The target is a globin from Euthyneura, with the sequence: MGCNSSTNSTKKVVSTEIDYFLTVNERRIVRESWAVIALDLPATGLHIFTRLFEMEKDLKKLFRRLMSQTESGDFIFDSVRLERHATLVMKNLGQAVEHLDDSTYFSEMLVLLGEKHSAYEVKPDMLPFLWPAIRDGLKMRLGEKFGVDSELAWKHLYDYIVCKLSEGMEIGRAKNKKLHRF

The starting design is a 67-residue minibinder: RLFASRGGKLTAAERKAALAALSKVLDKYDAEYKKEEEKDEDKDGKPDLGLYGSYQFKAFEEASKAQ

Structure prediction before any mutation:
């Protein structure tokens, strides 16, 4: 099932697509918790990536430039490279959080990013495997502030981002198919 | 700057300009990524997500500062 933010066309709600994923209160929760997360972006980012590779070992193959290969053929992360990359990821997530109240731009930005990704073998199907890692990093950083409402708000934001990135990737694949035929 | 600060809503014209600027910066860093990826001849065209992601995040940071 693709992006399905519309469940009932008979409603008279004039809203953006993000309103079907996150309520106004959930956007407030995300922004408030982000203020805490932003106090130490490297720590949260490192935890997310560590958990990701613990759960999905095959993804390590996609990050070889962050690793050094041992004599036995094993890959070991260079801690400086991984931290730098993870920090960049978190900074970009913060940019996305800053645009939550302009959902038209946020949606269009995500679709554009997805379109640019379509030229590579990173498929949208891989994005949902990131949620458990993200959840664990958020919980590590937020502690008791990461309750059920916070987890749901962040999950809904994650689902929205995946939905819009996937939409963009489909657009990019369609354009590549057209260019190939011409 | 004439455009809205962070957290404000953009007009349709401002969104179009911001997306066009982002697209140009993304294309710039995609070209730089491809040059770096060509130096790693041992892969069958599979992208290194760490390298690719680093260039994409640089592009996003650059475009965000231009706003």
């Amino acid at each position: 099932m693709g992006c399905n933010s519309s469940t009932n066309s008979t409603k008279k709600v004039v809203s953006t697509e993000i309103d079907y994923f996150l309520t106004v209160n959930e956007r407030r929760i995300v922004r408030e918790s982000w203020a805490v997360i932003a106090l130490d972006l490297p720590a949260t980012g490192l935890h997310i990536f560590t958990r990701l590779f613990e759960m999905e070992k095959d993804l390590k193959k996609l990050f070889r430039r962050l690793m050094s290969q041992t004599e036995s053929g094993d890959f070991i992360f260079d801690s400086v490279r991984l931290e730098r990359h993870a920090t960049l990821v978190m900074k970009n997530l913060g940019q996305a959080v800053e645009h939550l109240d302009d959902s038209t731009y946020f949606s269009e930005m995500l679709v554009l990013l997805g379109e640019k990704h379509s030229a590579y073998e990173v498929k949208p199907d891989m994005l949902p495997f990131l949620w458990p890692a993200i959840r664990d990093g958020l919980k590590m950083r937020l502690g008791e502030k990461f309750g059920v409402d916070s987890e749901l708000a962040w999950k809904h934001l994650y689902d929205y981002i995946v939905c819009k990135l996937s939409e963009g990737m489909e657009i990019g694949r369609a354009k590549n198919k057209k260019l190939h035929r011409f | 700057r004439l455009f809205a600060s962070r957290g404000g809503k953009l007009t349709a014209a401002e969104r179009k300009a911001a997306l066009a600027a982002l697209s140009k910066v993304l294309d710039k860093y995609d070209a730089e990524y491809k040059k770096e990826e060509e130096k790693d001849e041992d892969k069958d065209g599979k992208p290194d997500l760490g390298l690719y992601g680093s260039y994409q995040f640089k592009a996003f940071e650059e475009a965000s500062k231009a706003q």

All structures and outcomes described here are computed, and none has been measured in an experiment.

The binder rests two helices on the globin. Its second helix runs along target Tyr105, Leu112 and Lys116, while its third presents Tyr52 to target His117 and Tyr120, and Phe57 and Phe60 to the surface from target His85 to Met109. The loop between them passes target Arg64 and Arg65. Mutations always refer to the binder, and each round starts from the best design so far, the current lead.

Round 1 introduces Lys9Glu/Leu22Val, and the modelled interface deteriorates. Lys9 lies against target Asp102, which the glutamate hardly reaches, and the neighbouring Leu10 loses its backbone hydrogen bond to that aspartate. Val22 still touches target Leu112 and adds Met109. Repulsion between acidic side chains is a plausible cause, although the two mutations are not tested separately.

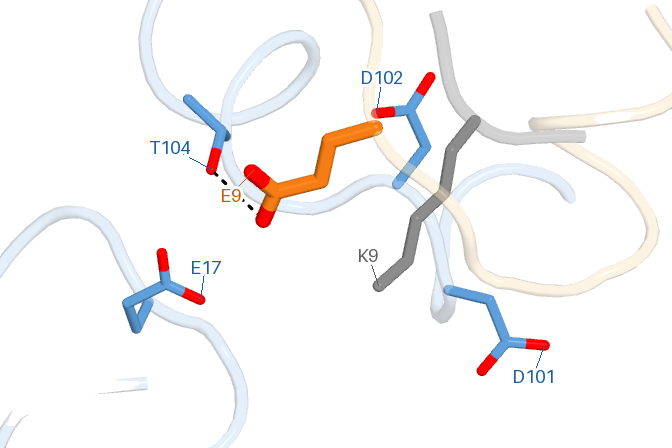
Lys9Glu near target Asp101 and Asp102, with the old side chain in gray, the new one in orange and target residues in blue. The close-ups each come from a single predicted structure, whose polar contacts are dashed; a bond that most other predictions lack is treated as absent in the text.

In round 2, Asp27Asn/Ser64Asp underperforms in silico. In the lead, Asp27 forms a salt bridge with target Lys116, and Ser64 hydrogen-bonds to target Gln95. A neutral asparagine cannot preserve that charge pair, but the variant has no reliable pose from which to read its contacts.

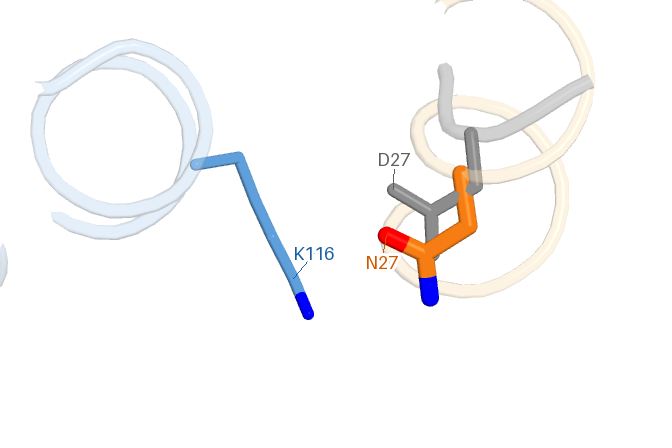
Asp27Asn beside target Lys116.

With Gly7Lys/Tyr52Glu in round 3, predicted affinity is much lower. Gly7 only grazes target Asp101, whereas Tyr52 lies against target His117 and Tyr120. Exchanging this broad ring for a charged group is the likelier cause, though the variant cannot be placed with confidence.

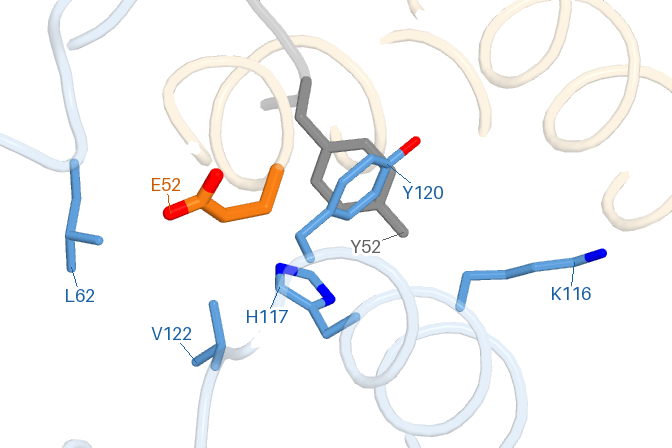
Tyr52Glu with target Lys116, His117 and Tyr120.

Round 4 brings Tyr33Lys/Phe60Ser, which is expected to be a far weaker binder. Two rings go at once: Tyr33 from against target Tyr120, and Phe60 from against target Asn92, Gln95 and Met109. The resulting pose is uncertain, and either loss of packing could be responsible.

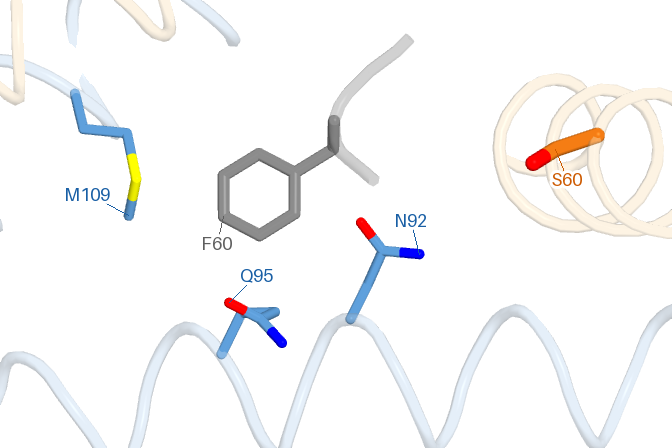
Phe60Ser near target Asn92, Gln95 and Met109, with the variant overlaid on the earlier design's pose.

For Leu10Phe/Ser54Asp in round 5, the predicted effect is positive, and this variant becomes the current lead. Phe10, in a loop, retains the leucine's contact with target Tyr105 and its backbone hydrogen bond to target Asp102. Asp54, on the third helix, keeps the hydrogen bond to target His85 and now also presses against it. A larger ring beside a tyrosine and a carboxylate beside a histidine are both reasonable matches, so neither mutation can take sole credit.

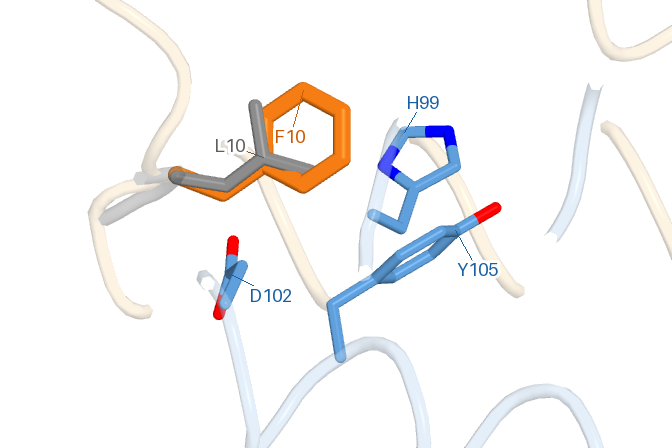
Leu10Phe with target His99, Asp102 and Tyr105.

Round 6 tests Glu61Leu alone, and the modelled interface improves. The glutamate scarcely touches target Leu88, Lys91 and Asn92. Leucine settles against Lys91, while binder Asp54 and Lys58 gain contact with target Leu88. A lysine has a long hydrocarbon stem, which may explain why a nonpolar partner serves better here than an opposite charge. Leu61 is carried forward.

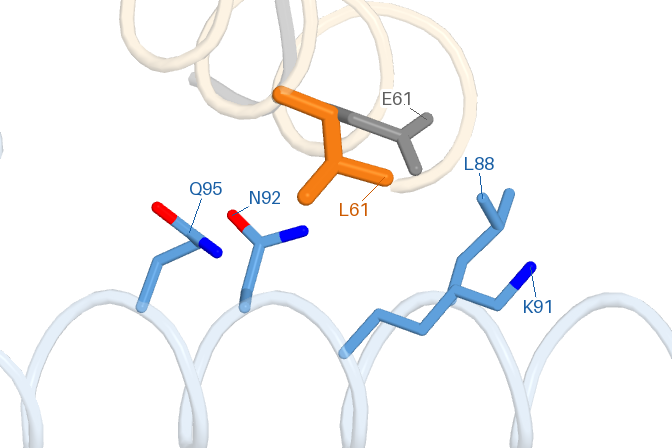
Glu61Leu facing target Leu88, Lys91, Asn92 and Gln95.

In round 7, Leu19Pro/Phe57Leu underperforms by a wide margin in silico. Leu19 spans target Tyr105, Glu108 and Met109, but proline reaches only Glu108 and, lacking an amide hydrogen, probably disturbs the second helix. Leu57 keeps target Leu88, Val89 and Asn92 yet gives up the ring's contact with His85. Both changes could contribute.

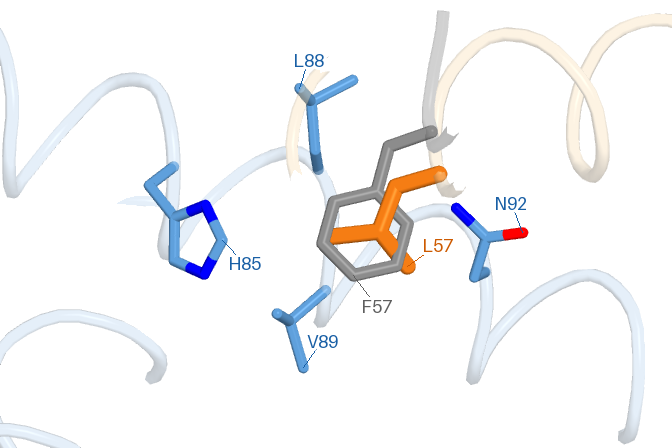
Phe57Leu with target His85, Leu88, Val89 and Asn92.

Round 8 combines Arg15Tyr/Phe57Asn, and predicted affinity is far lower. On the second helix, Tyr15 replaces the salt bridge to target Glu108 with a hydrogen bond. Asn57 gains a hydrogen bond to target Asn92 but no longer covers His85 or Val89. The new polar contacts apparently cannot repay the loss of a charge pair and an aromatic surface.

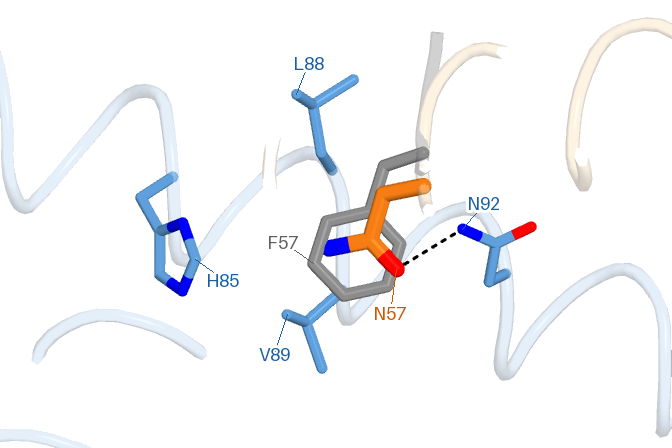
Phe57Asn with target His85, Leu88, Val89 and Asn92.

Lys58Ile, in round 9, leaves predicted affinity essentially unchanged, so the lead is retained. Both side chains rest on target Leu88, suggesting that the lysine's stem already supplies what this contact needs.

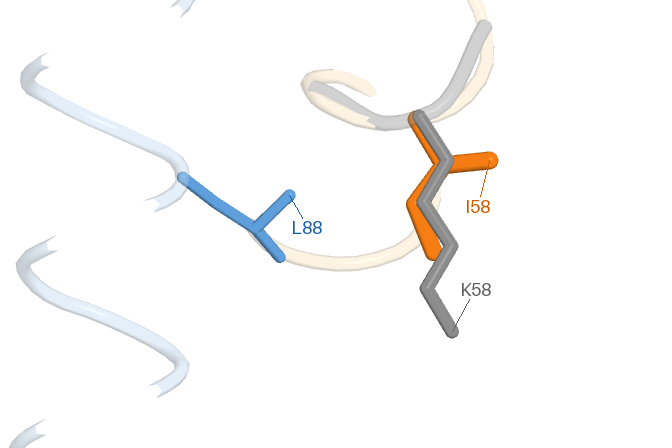
Lys58Ile beside target Leu88.

Round 10 introduces Leu22Asn/Asp48Ala, and the modelled interface deteriorates sharply. Asn22 leaves target Leu112, instead touching Met109 and hydrogen-bonding to Tyr105. In the connecting loop, Asp48 makes a salt bridge with target Arg64 and hydrogen bonds to the backbone of Arg64 and Arg65, whereas alanine merely touches Arg64. The variant thus sacrifices both a nonpolar contact and a polar network, and their costs cannot be separated.

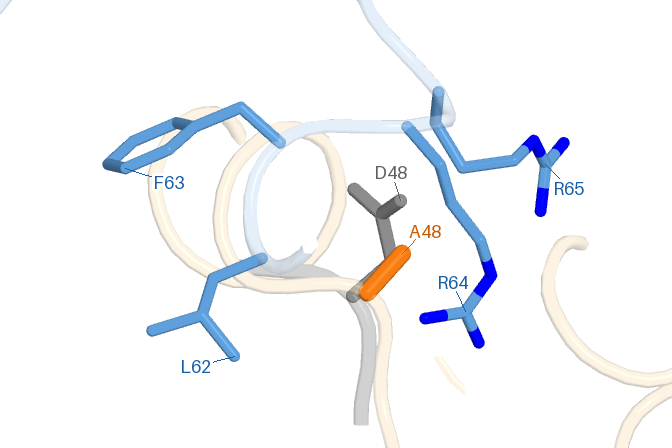
Asp48Ala with target Phe63, Arg64 and Arg65.

The predicted effect of Arg6Lys/Leu49Ala in round 11 is strongly negative. Neither residue at position 6 makes steady contact with the target. Ala49, at the start of the third helix, still touches target Leu62 and Phe63 and keeps the backbone hydrogen bond to Leu62. The contacts do little to explain the drop, though a methyl group would bury much less surface than leucine.

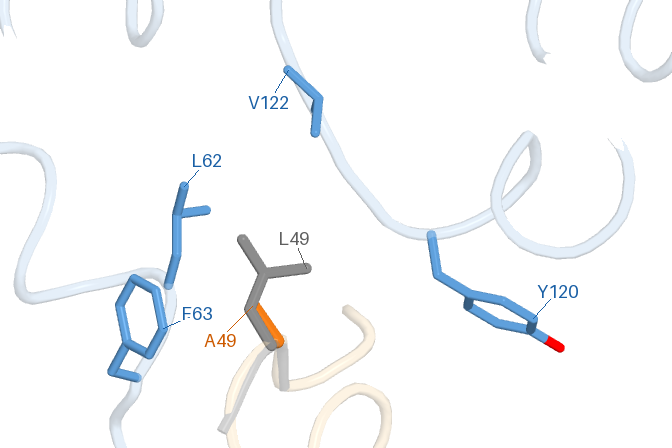
Leu49Ala with target Leu62, Phe63, Tyr120 and Val122.

Round 12 gives Ser23Ala/Phe57Met, expected to be a much weaker binder. Ala23 stays against target Leu112 but cannot hydrogen-bond to Lys116 as serine does. Met57 loses target His85 and the backbone hydrogen bond to Asn92, while binder Asp54 and Lys58 slip off target Leu88. Leucine, asparagine and methionine at position 57 all lose the His85 contact, which suggests that the ring matters, although each comes with a second mutation.

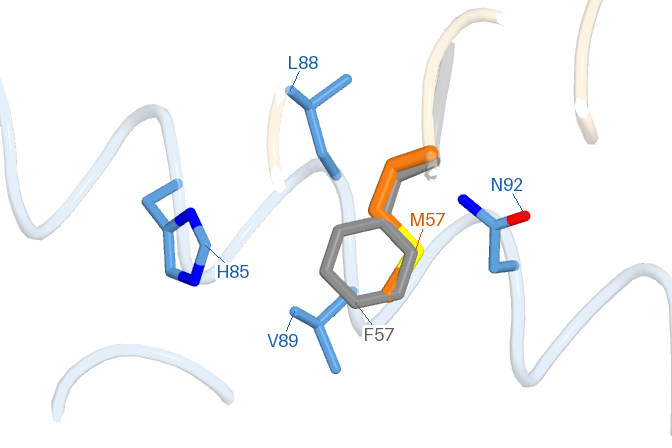
Phe57Met with target His85, Leu88, Val89 and Asn92.

In round 13, Leu49Phe/Gly53Leu outperforms the current lead in silico and replaces it. Phe49 preserves the contacts with target Leu62 and Phe63 and extends to Phe182. One turn along the helix, Gly53 only brushes target His85, whereas Leu53 reaches Phe63. Binder Gly50 also gains a backbone hydrogen bond to target Leu62. Together, the larger side chains appear to fill this hydrophobic patch more completely.

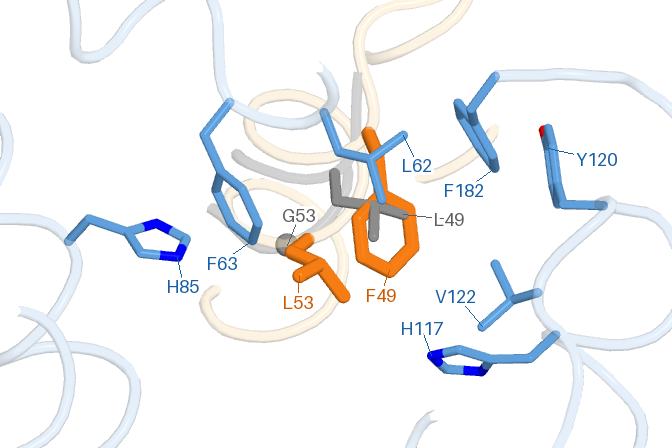
Leu49Phe/Gly53Leu with target Leu62, Phe63, His85 and Phe182.

Round 14 tests Lys43Leu, and the predicted effect is neutral, leaving the lead in place. This loop lysine lies near the like-charged target Arg64 in the starting design, but by now it has no lasting target contact. The leucine finds none either.

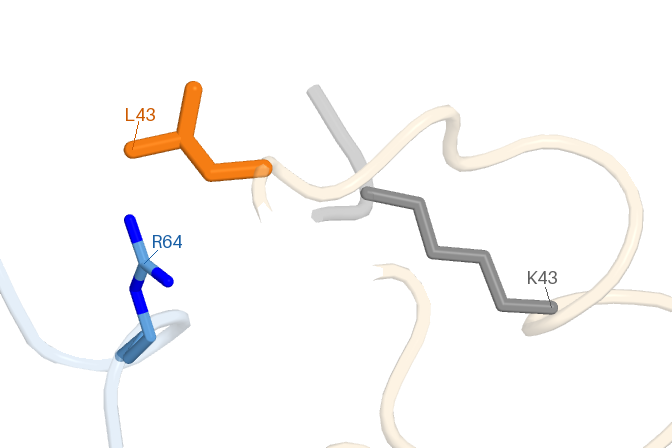
Lys43Leu near target Arg64, with the old binder overlaid on the new pose.

With Leu26Thr/Lys58Glu in round 15, predicted affinity is markedly lower. Leu26 lies against target Leu113 and Lys116, but the shorter threonine barely reaches the target, and binder Leu19 and Ser23 lose packing as well. Glu58 still touches target Leu88. A loosened second helix is the more apparent explanation, though the tolerance of isoleucine at position 58 does not show that a negative charge is harmless there.

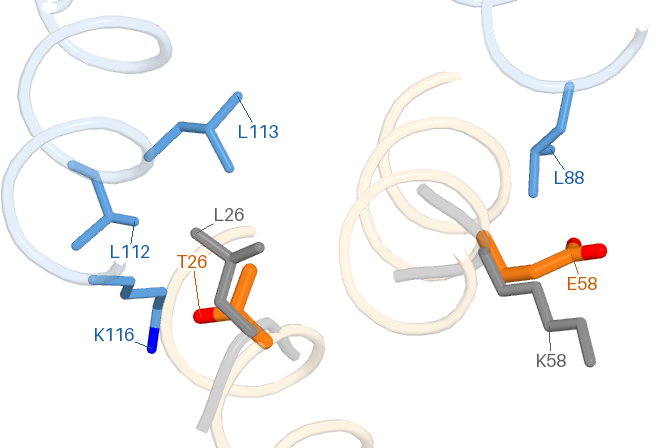
Leu26Thr/Lys58Glu with target Leu88, Leu112, Leu113 and Lys116.

The best design overall is that of round 13, carrying Leu10Phe/Leu49Phe/Gly53Leu/Ser54Asp/Glu61Leu. It far outperforms the starting design in silico, and its interface is modelled with confidence: RLFASRGGKFTAAERKAALAALSKVLDKYDAEYKKEEEKDEDKDGKPDFGLYLDYQFKAFLEASKAQ

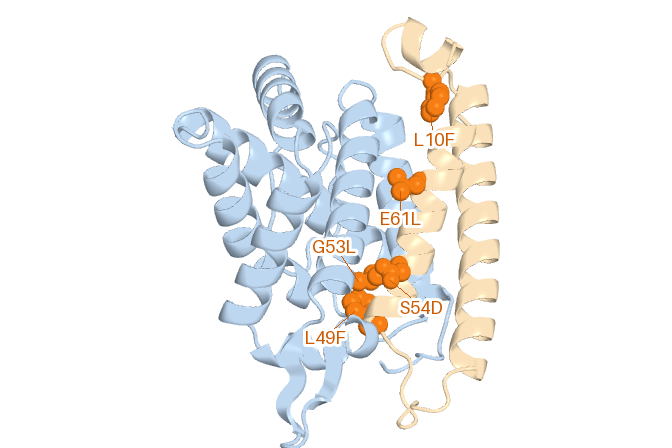
The final complex, with the target in pale blue, the binder in pale orange and side chains that differ from the start as orange spheres.

Against this globin, the predictions favor substantial nonpolar side chains on both contacting helices. On the third, binder Phe49 and Leu53 cover the patch around target Phe63, Tyr52 meets target His117 and Tyr120, Phe57 and Phe60 span the surface from target Leu88 to Met109, and Leu61 rests on target Lys91. On the second, leucines at positions 19, 22 and 26 line target Met109, Leu112 and Leu113, with Tyr33 against target Tyr120. Nearby, binder Phe10 sits against target Tyr105.

The favored designs also keep complementary polar pairs: binder Arg15 with target Glu108, Ser23 and Asp27 with target Lys116, Asp48 with the backbone of target Arg65, and Asp54 with target His85. Binder positions 43 and 58 tolerate the nonpolar replacements tried, without predicted gain. The models argue against shrinking the packing residues or making them polar, placing proline within the second helix, and putting an acid next to target Asp102. Because most mutations come in pairs, these preferences are less certain for individual positions than the one for leucine over glutamate at position 61, which is tested alone.